The target was a bacterial pyridine nucleotide-disulphide oxidoreductase dimerisation domain-containing protein: MKNIFKKKTKDVTITPVFVYTAATEGNSAVNNAFSLSKQSMDYASLPWVVFTDPQIAGAGIDEIEAEKKGIPFEVSKLDLVHVPRALAAQDTRGFIKLIRNTETDKLIGARVVAPEGGELIQQLSMAIKFGITVKDLAESFYPYLTLGESVKLAAITFGKDVSKLSCCAS

The starting binder was a nanobody: QWQLVESGGGLVQAGGSLRLSCTASGFTISDYSVGWYRQTAGNEREWVAFISRQDNKNYADSVKGRFTISRDNAKNTVYLQMNSLKPEDTAVYYCATLRGYYGYERSWGQGTPVTVSS

Predicted starting complex, target first:
Amino acid sequence: MKNIFKKKTKDVTITPVFVYTAATEGNSAVNNAFSLSKQSMDYASLPWVVFTDPQIAGAGIDEIEAEKKGIPFEVSKLDLVHVPRALAAQDTRGFIKLIRNTETDKLIGARVVAPEGGELIQQLSMAIKFGITVKDLAESFYPYLTLGESVKLAAITFGKDVSKLSCCAS
Amino acid sequence: QWQLVESGGGLVQAGGSLRLSCTASGFTISDYSVGWYRQTAGNEREWVAFISRQDNKNYADSVKGRFTISRDNAKNTVYLQMNSLKPEDTAVYYCATLRGYYGYERSWGQGTPVTVSS
Repeated sequence: MKNIFKKKTKDVTITPVFVYTAATEGNSAVNNAFSLSKQSMDYASLPWVVFTDPQIAGAGIDEIEAEKKGIPFEVSKLDLVHVPRALAAQDTRGFIKLIRNTETDKLIGARVVAPEGGELIQQLSMAIKFGITVKDLAESFYPYLTLGESVKLAAITFGKDVSKLSCCAS
Repeated sequence: QWQLVESGGGLVQAGGSLRLSCTASGFTISDYSVGWYRQTAGNEREWVAFISRQDNKNYADSVKGRFTISRDNAKNTVYLQMNSLKPEDTAVYYCATLRGYYGYERSWGQGTPVTVSS
């Protein structure tokens, strides 16, 4: 899956992710023309989705890019077999992966393979955009028995072995 | 009970090498991510190198290509190999593990001083 910054007319091979990129670029251009804001195009948090079954979605950088940038990072990868909603839905295919900057505790990237993963990635994209820490994610509230709880469980997994997770982190 | 002890610091001429050690007692160091930091008088500690629990290694731009972080689990030790040392590398060097409920708090050693003479 490639992370694509769409040029409006040339990237015809691009899946629905490029539609999101084009809309974001349009808004940013208008805001920059009429605003003194330093709001350059924020591709660091750009969410994308590939509509496979299960969906593949992402935002921010992965561990390969973090390594190239010299960022001290950690990865938390939580398989959906550990997520109560996935068990209840009888569909545990996939995982949620979080990447944090260990000096700031900020979420800098996420990758999701999950049913409706494109819906799940949106909160992670916003977390990256607003500099949300893994601690903030772990201490937030999530609706019981949703795939959104996977965000909390993955955040906690930075500090705990996956095999030692107590039941249902609610 | 849980301790980190840095060692291997000293005086070295510019262009020389030193190998710092960060040895854990009371816990298994490979269960934790470990960072090396350095501090000069009047300044905050500066991150230098990092090795994650998954063995991903990262370095500050100022030391890339000269410093190498590694782990020896049999000795419960993390190393910082410092080559091509410069006077600006002079500092007290600390190692720290990422600990705490969310795995982001640091447990520090006491530090080992490194002086690089020109």

The site centred on the target's stretch from I71 to E74 and on its R100, T102, E103 and D105, with helices on the flanks. The nanobody's CDR2 lay along the first stretch, while CDR3 met the second group and reached the helix carrying K135, A138 and E139. Binder S33 hydrogen-bonded to target E74, and in the framework, Y37 hydrogen-bonded to target E103 while W47 rested against target P72 and E103.

Positions are numbered sequentially along each chain, without an antibody numbering scheme. All structures and effects of substitutions came from a model's assessment of the predicted interface, and none was measured. Each design was compared with the reference, the best sequence up to that point.

The first design changed G to V at position 103, in CDR3, and predicted affinity decreased sharply. The glycine's backbone had hydrogen-bonded to target R100, whereas the valine variant had no reliable binding pose. A branched side chain may have crowded this close approach or disfavored a backbone shape that glycine adopts easily.

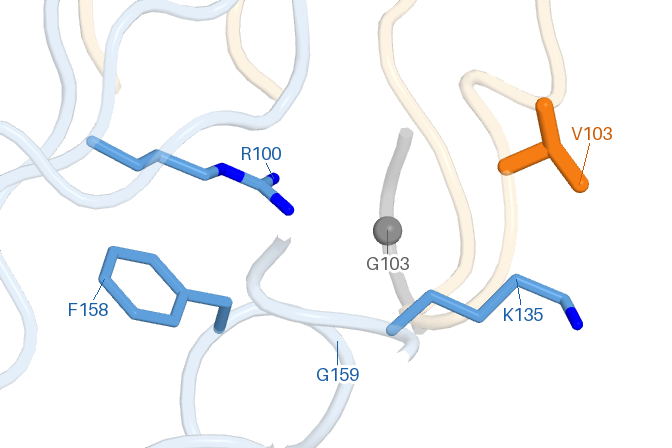
G to V at position 103, overlaid on the reference pose near target R100 and K135, with the old side chain gray, the new one orange and target residues blue. These views use one predicted model apiece and draw its polar contacts as dashes; the discussion ignores those that don't recur across predictions.

Substituting S to I at position 52, in CDR2, also caused a large decrease in predicted affinity. Serine had only grazed target F73 and E74, and with isoleucine the nanobody could not be placed with confidence. Light contact does not necessarily mean there is room to spare.

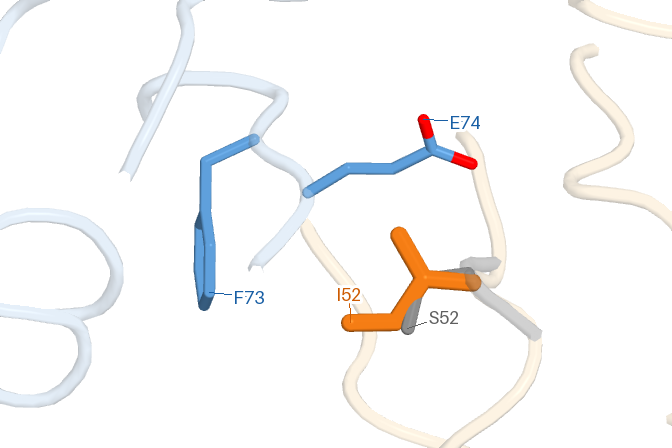
S to I at position 52, overlaid on the reference pose beside target F73 and E74.

With N to Y at position 58, further along CDR2, predicted affinity decreased steeply. Asparagine had hydrogen-bonded to the backbone of target I71 and lain against I71 and P72. No convincing complex emerged with tyrosine, whose ring was probably too large to sit so near the target loop.

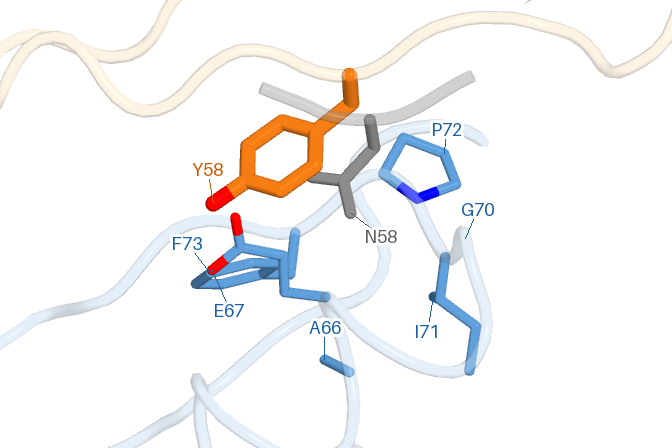
N to Y at position 58, with target E67, I71, P72 and F73.

Next came Q to L at position 54, in CDR2, which greatly decreased predicted affinity. Glutamine had merely brushed target V75, yet leucine left the binding pose uncertain. That faint contact does not explain so large an effect.

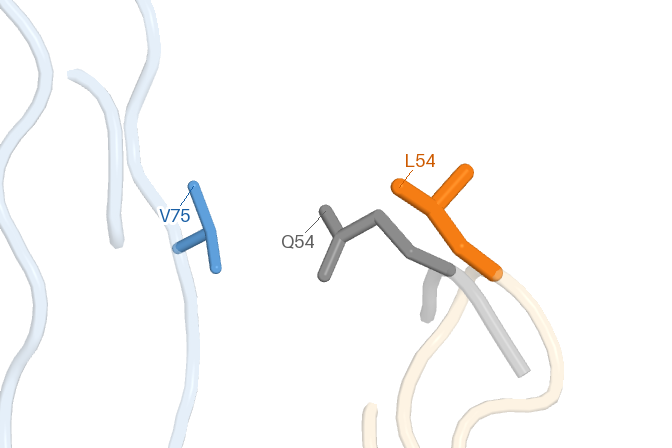
Q to L at position 54, overlaid on the reference pose near target V75.

Changing S to W at position 52 decreased predicted affinity severely. Where serine had sat lightly beside target F73 and E74, tryptophan yielded no dependable pose. Like isoleucine, it probably needed more space than was available.

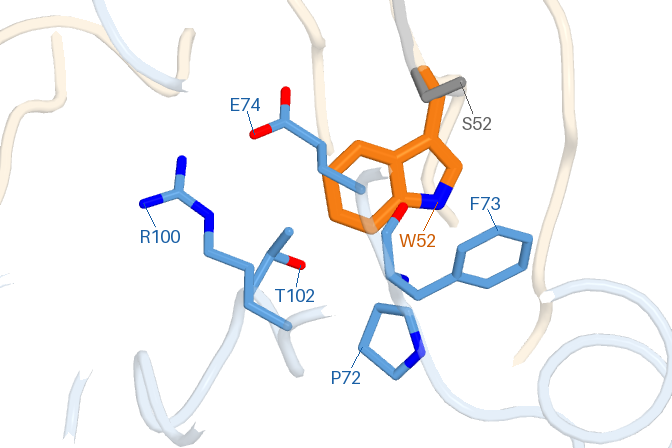
S to W at position 52, overlaid on the reference pose among target F73, E74, R100 and T102.

For N to W at position 56, in CDR2, predicted affinity increased. Asparagine had contacted only target F73; tryptophan kept that contact and also reached E63 and E67 on the neighbouring helix. The wider coverage may have helped, although the gain could also have come from removing asparagine. This design became the reference.

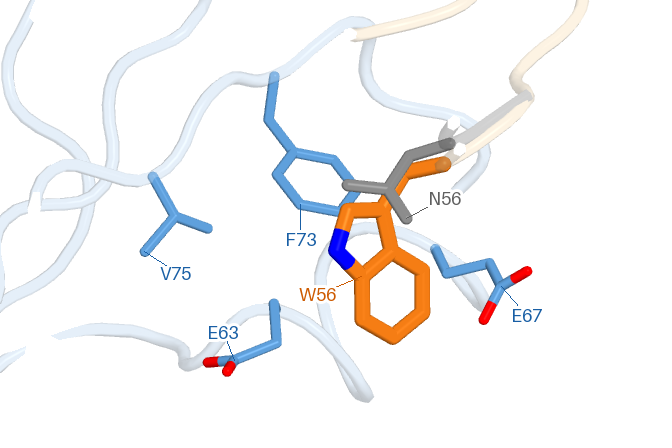
N to W at position 56, with target E63, E67 and F73.

On that background, Y to K at position 102, in CDR3, brought a large decrease in predicted affinity. Tyrosine had lain across target K135, A138 and E139, hydrogen-bonding to E139 and, through its backbone, to target R100. Lysine might in principle pair with E139, but it gave no credible complex. It likely lacked the ring's broad surface, and its charge may have been unwelcome beside K135.

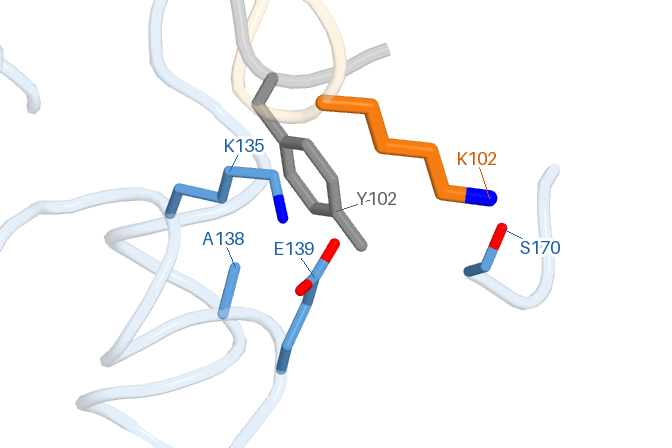
Y to K at position 102, with target K135, A138 and E139.

The substitution F to Y at position 50, in CDR2, strongly decreased predicted affinity. Phenylalanine had nestled against target P72, E74 and T102, and adding one hydroxyl left the pose unresolved. That spot may offer neither the room nor a hydrogen-bonding partner for the extra group.

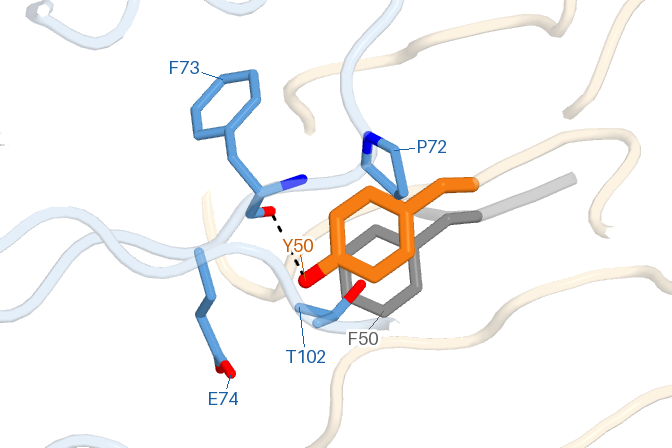
F to Y at position 50, with target P72, E74 and T102.

In CDR3, L to N at position 98 decreased predicted affinity by a wide margin. Leucine had leaned on target T102, while the asparagine variant could not be reliably positioned. Since the two side chains are broadly similar in size, the loss of nonpolar character was the likelier cause.

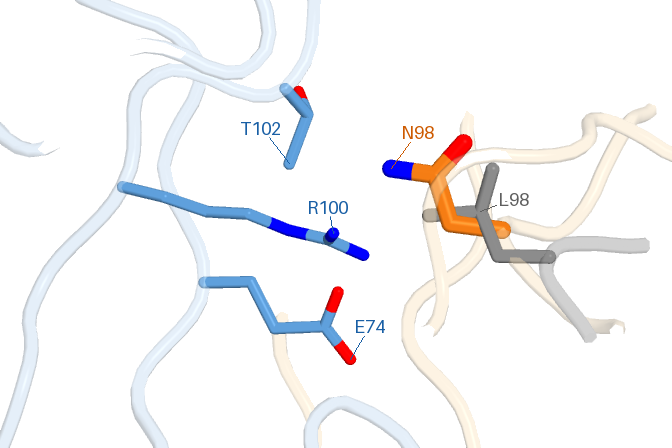
L to N at position 98, with target E74, R100 and T102.

After Y to A at position 32, in CDR1, predicted affinity decreased. Neither residue made a consistent contact with the target, so any explanation is indirect. The ring may have helped support the nanobody's own loops.

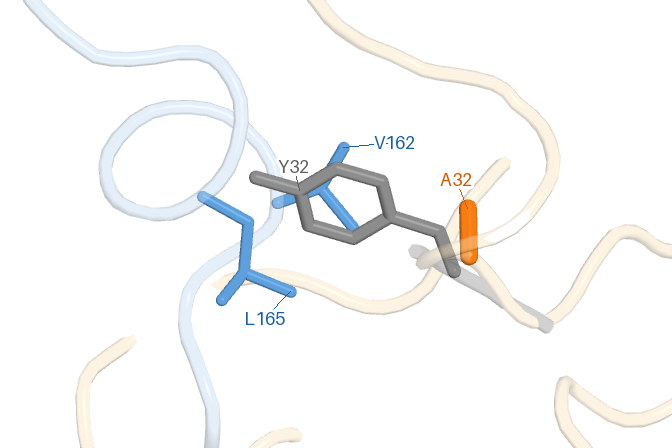
Y to A at position 32, with target V162 and L165.

Changing Y to I at position 104, in CDR3, increased predicted affinity. Both residues sat against target D105 and K135, so no new partner accounted for the gain. The more compact isoleucine perhaps fitted better along the hydrocarbon part of that lysine. The reference now carried both W56 and I104.

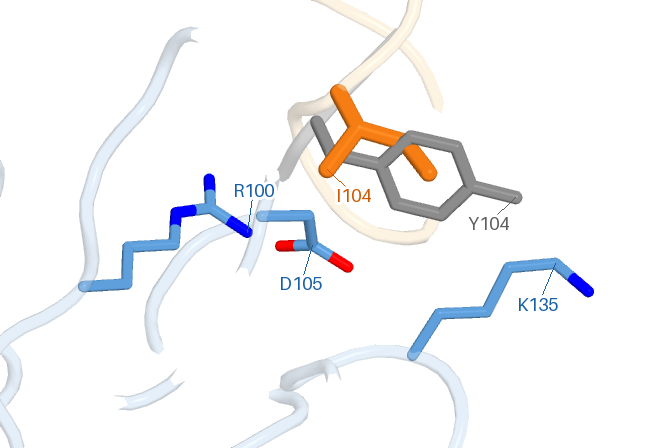
Y to I at position 104, with target R100, D105 and K135.

A charge reversal in CDR3, R to E at position 106, decreased predicted affinity drastically. Arginine had formed a salt bridge with target E103 and a hydrogen bond to the backbone of target T102. Glutamate gave no trustworthy pose, plausibly because it replaced those interactions with repulsion from E103.

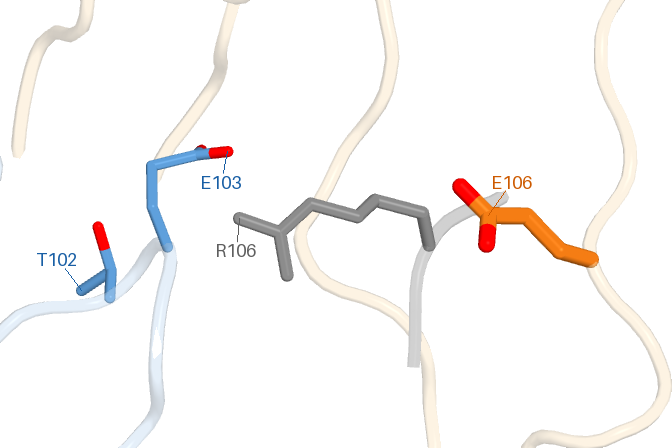
R to E at position 106, overlaid on the reference pose beside target T102 and E103.

With F to S at position 50, predicted affinity decreased heavily. Phenylalanine's contacts with target P72, E74 and T102 dwindled to a slight touch on P72. Binder R53 gained a salt bridge to target E74, but this apparently could not make up for the missing ring.

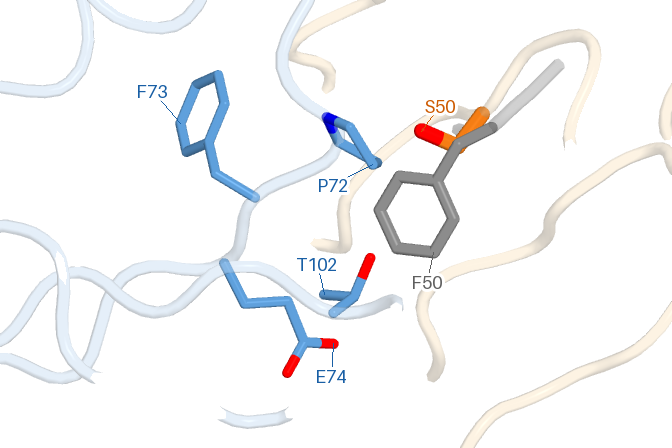
F to S at position 50, with target P72, E74 and T102.

The design with N to T at position 58 showed an increase in predicted affinity. In the reference, asparagine had touched target G70 through F73 and hydrogen-bonded to the I71 backbone. Threonine gave up that bond and settled against target E67, I71 and F73, while the backbone of binder Y101 gained a hydrogen bond to target K160. A snug fit by a small branched side chain may have outweighed the lost bond. T58 joined W56 and I104 in the reference.

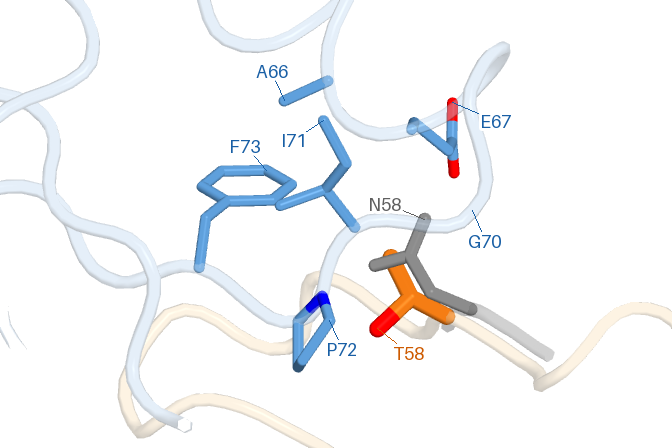
N to T at position 58, with target E67, I71, P72 and F73.

Substituting W to D at position 56 left predicted affinity essentially unchanged. Aspartate kept the contact with target F73 but lost E63 and E67, while binder T58 picked up target P72. Reaching the helix thus seemed dispensable, at least with T58 and I104 present. The contacts did not explain why an acid was tolerated near two glutamates. The reference kept W56.

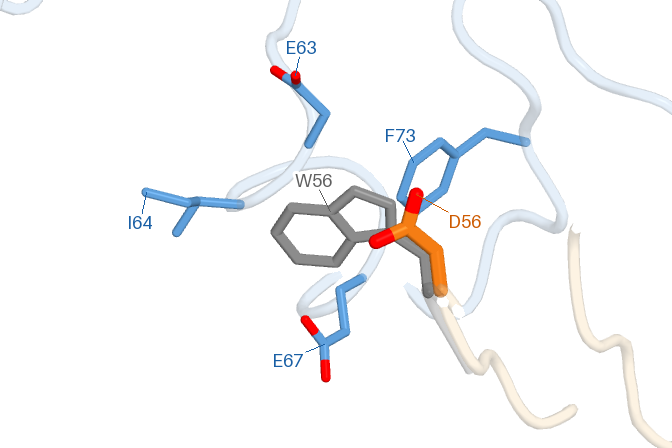
W to D at position 56, with target E63, E67 and F73.

For R to S at position 106, the decrease in predicted affinity was large. Arginine's links to target T102 and E103 gave way to an uncertain pose. Because serine is neutral, this suggested that losing arginine was costly even without added repulsion.

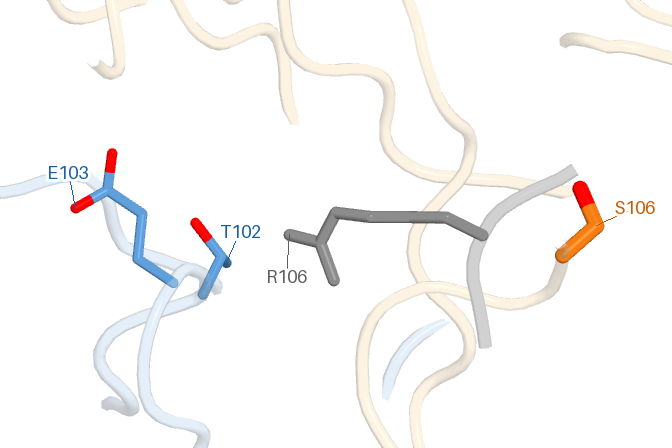
R to S at position 106, with target T102 and E103.

The substitution S to Y at position 52 sharply decreased predicted affinity. Serine's glancing contact with target F73 and E74 had suited the complex, whereas tyrosine produced no convincing arrangement. As with isoleucine and tryptophan, crowding was the simplest reading.

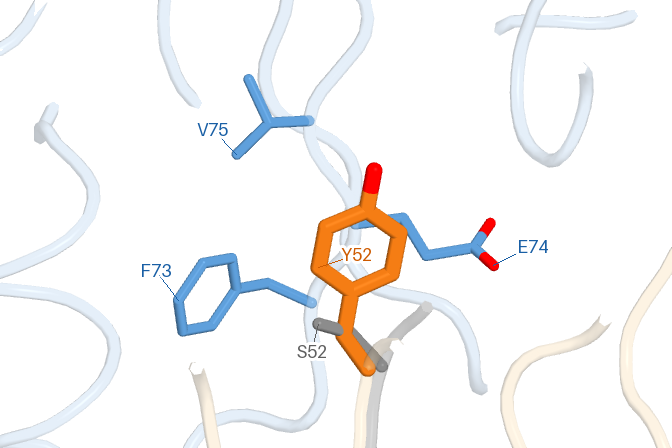
S to Y at position 52, overlaid on the reference pose beside target F73, E74 and V75.

With T to S at position 58, predicted affinity decreased. Serine restored the hydrogen bond to the target's I71 backbone but lost threonine's packing against E67, I71 and F73. Elsewhere, binder Y101 lost its bond to target K160, and binder I104 its contact with target K135. Threonine's methyl group appeared to be worth more here than the hydrogen bond.

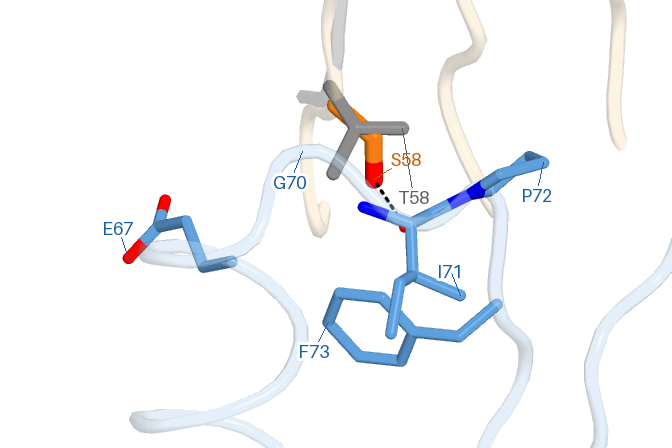
T to S at position 58, with target E67, I71 and F73.

The best design combined N to W at position 56, N to T at position 58 and Y to I at position 104. Its interface was modelled with confidence, and its predicted affinity was far higher than that of the starting nanobody.

Its sequence was: QWQLVESGGGLVQAGGSLRLSCTASGFTISDYSVGWYRQTAGNEREWVAFISRQDWKTYADSVKGRFTISRDNAKNTVYLQMNSLKPEDTAVYYCATLRGYYGIERSWGQGTPVTVSS

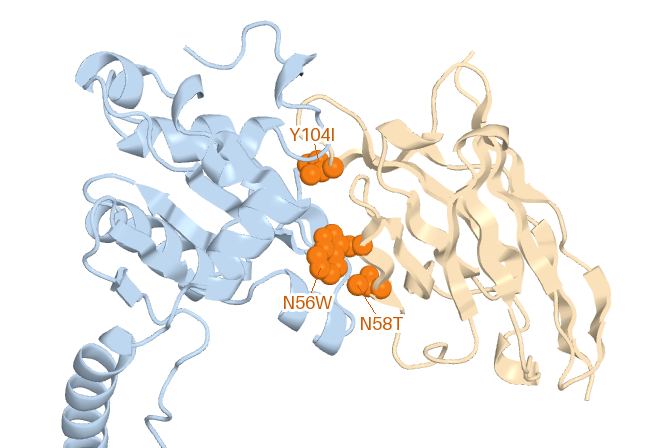
The whole final complex, with the target pale blue, the binder pale orange and the side chains that differ from the start as orange spheres.

For this target, the predictions favored a CDR2 fitted closely to the target's I71 to E74 stretch, with phenylalanine at binder position 50, a small serine at 52 and threonine at 58. Position 56 was more permissive, with tryptophan and aspartate faring about equally. In CDR3, they favored nonpolar L98 against target T102, aromatic Y102 across the K135 to E139 helix, G103 beside target R100, isoleucine at 104, and R106 paired with target E103. Binder S33, Y37 and W47 also held contacts in the final interface, but were never varied.

The predictions argued against bulk at binder positions 52 and 103, tyrosine or serine at 50 and 58, polar asparagine at 98, lysine at 102 and loss of the arginine at 106. They also favored keeping Y32 and Q54, even though these had little or no contact with the target.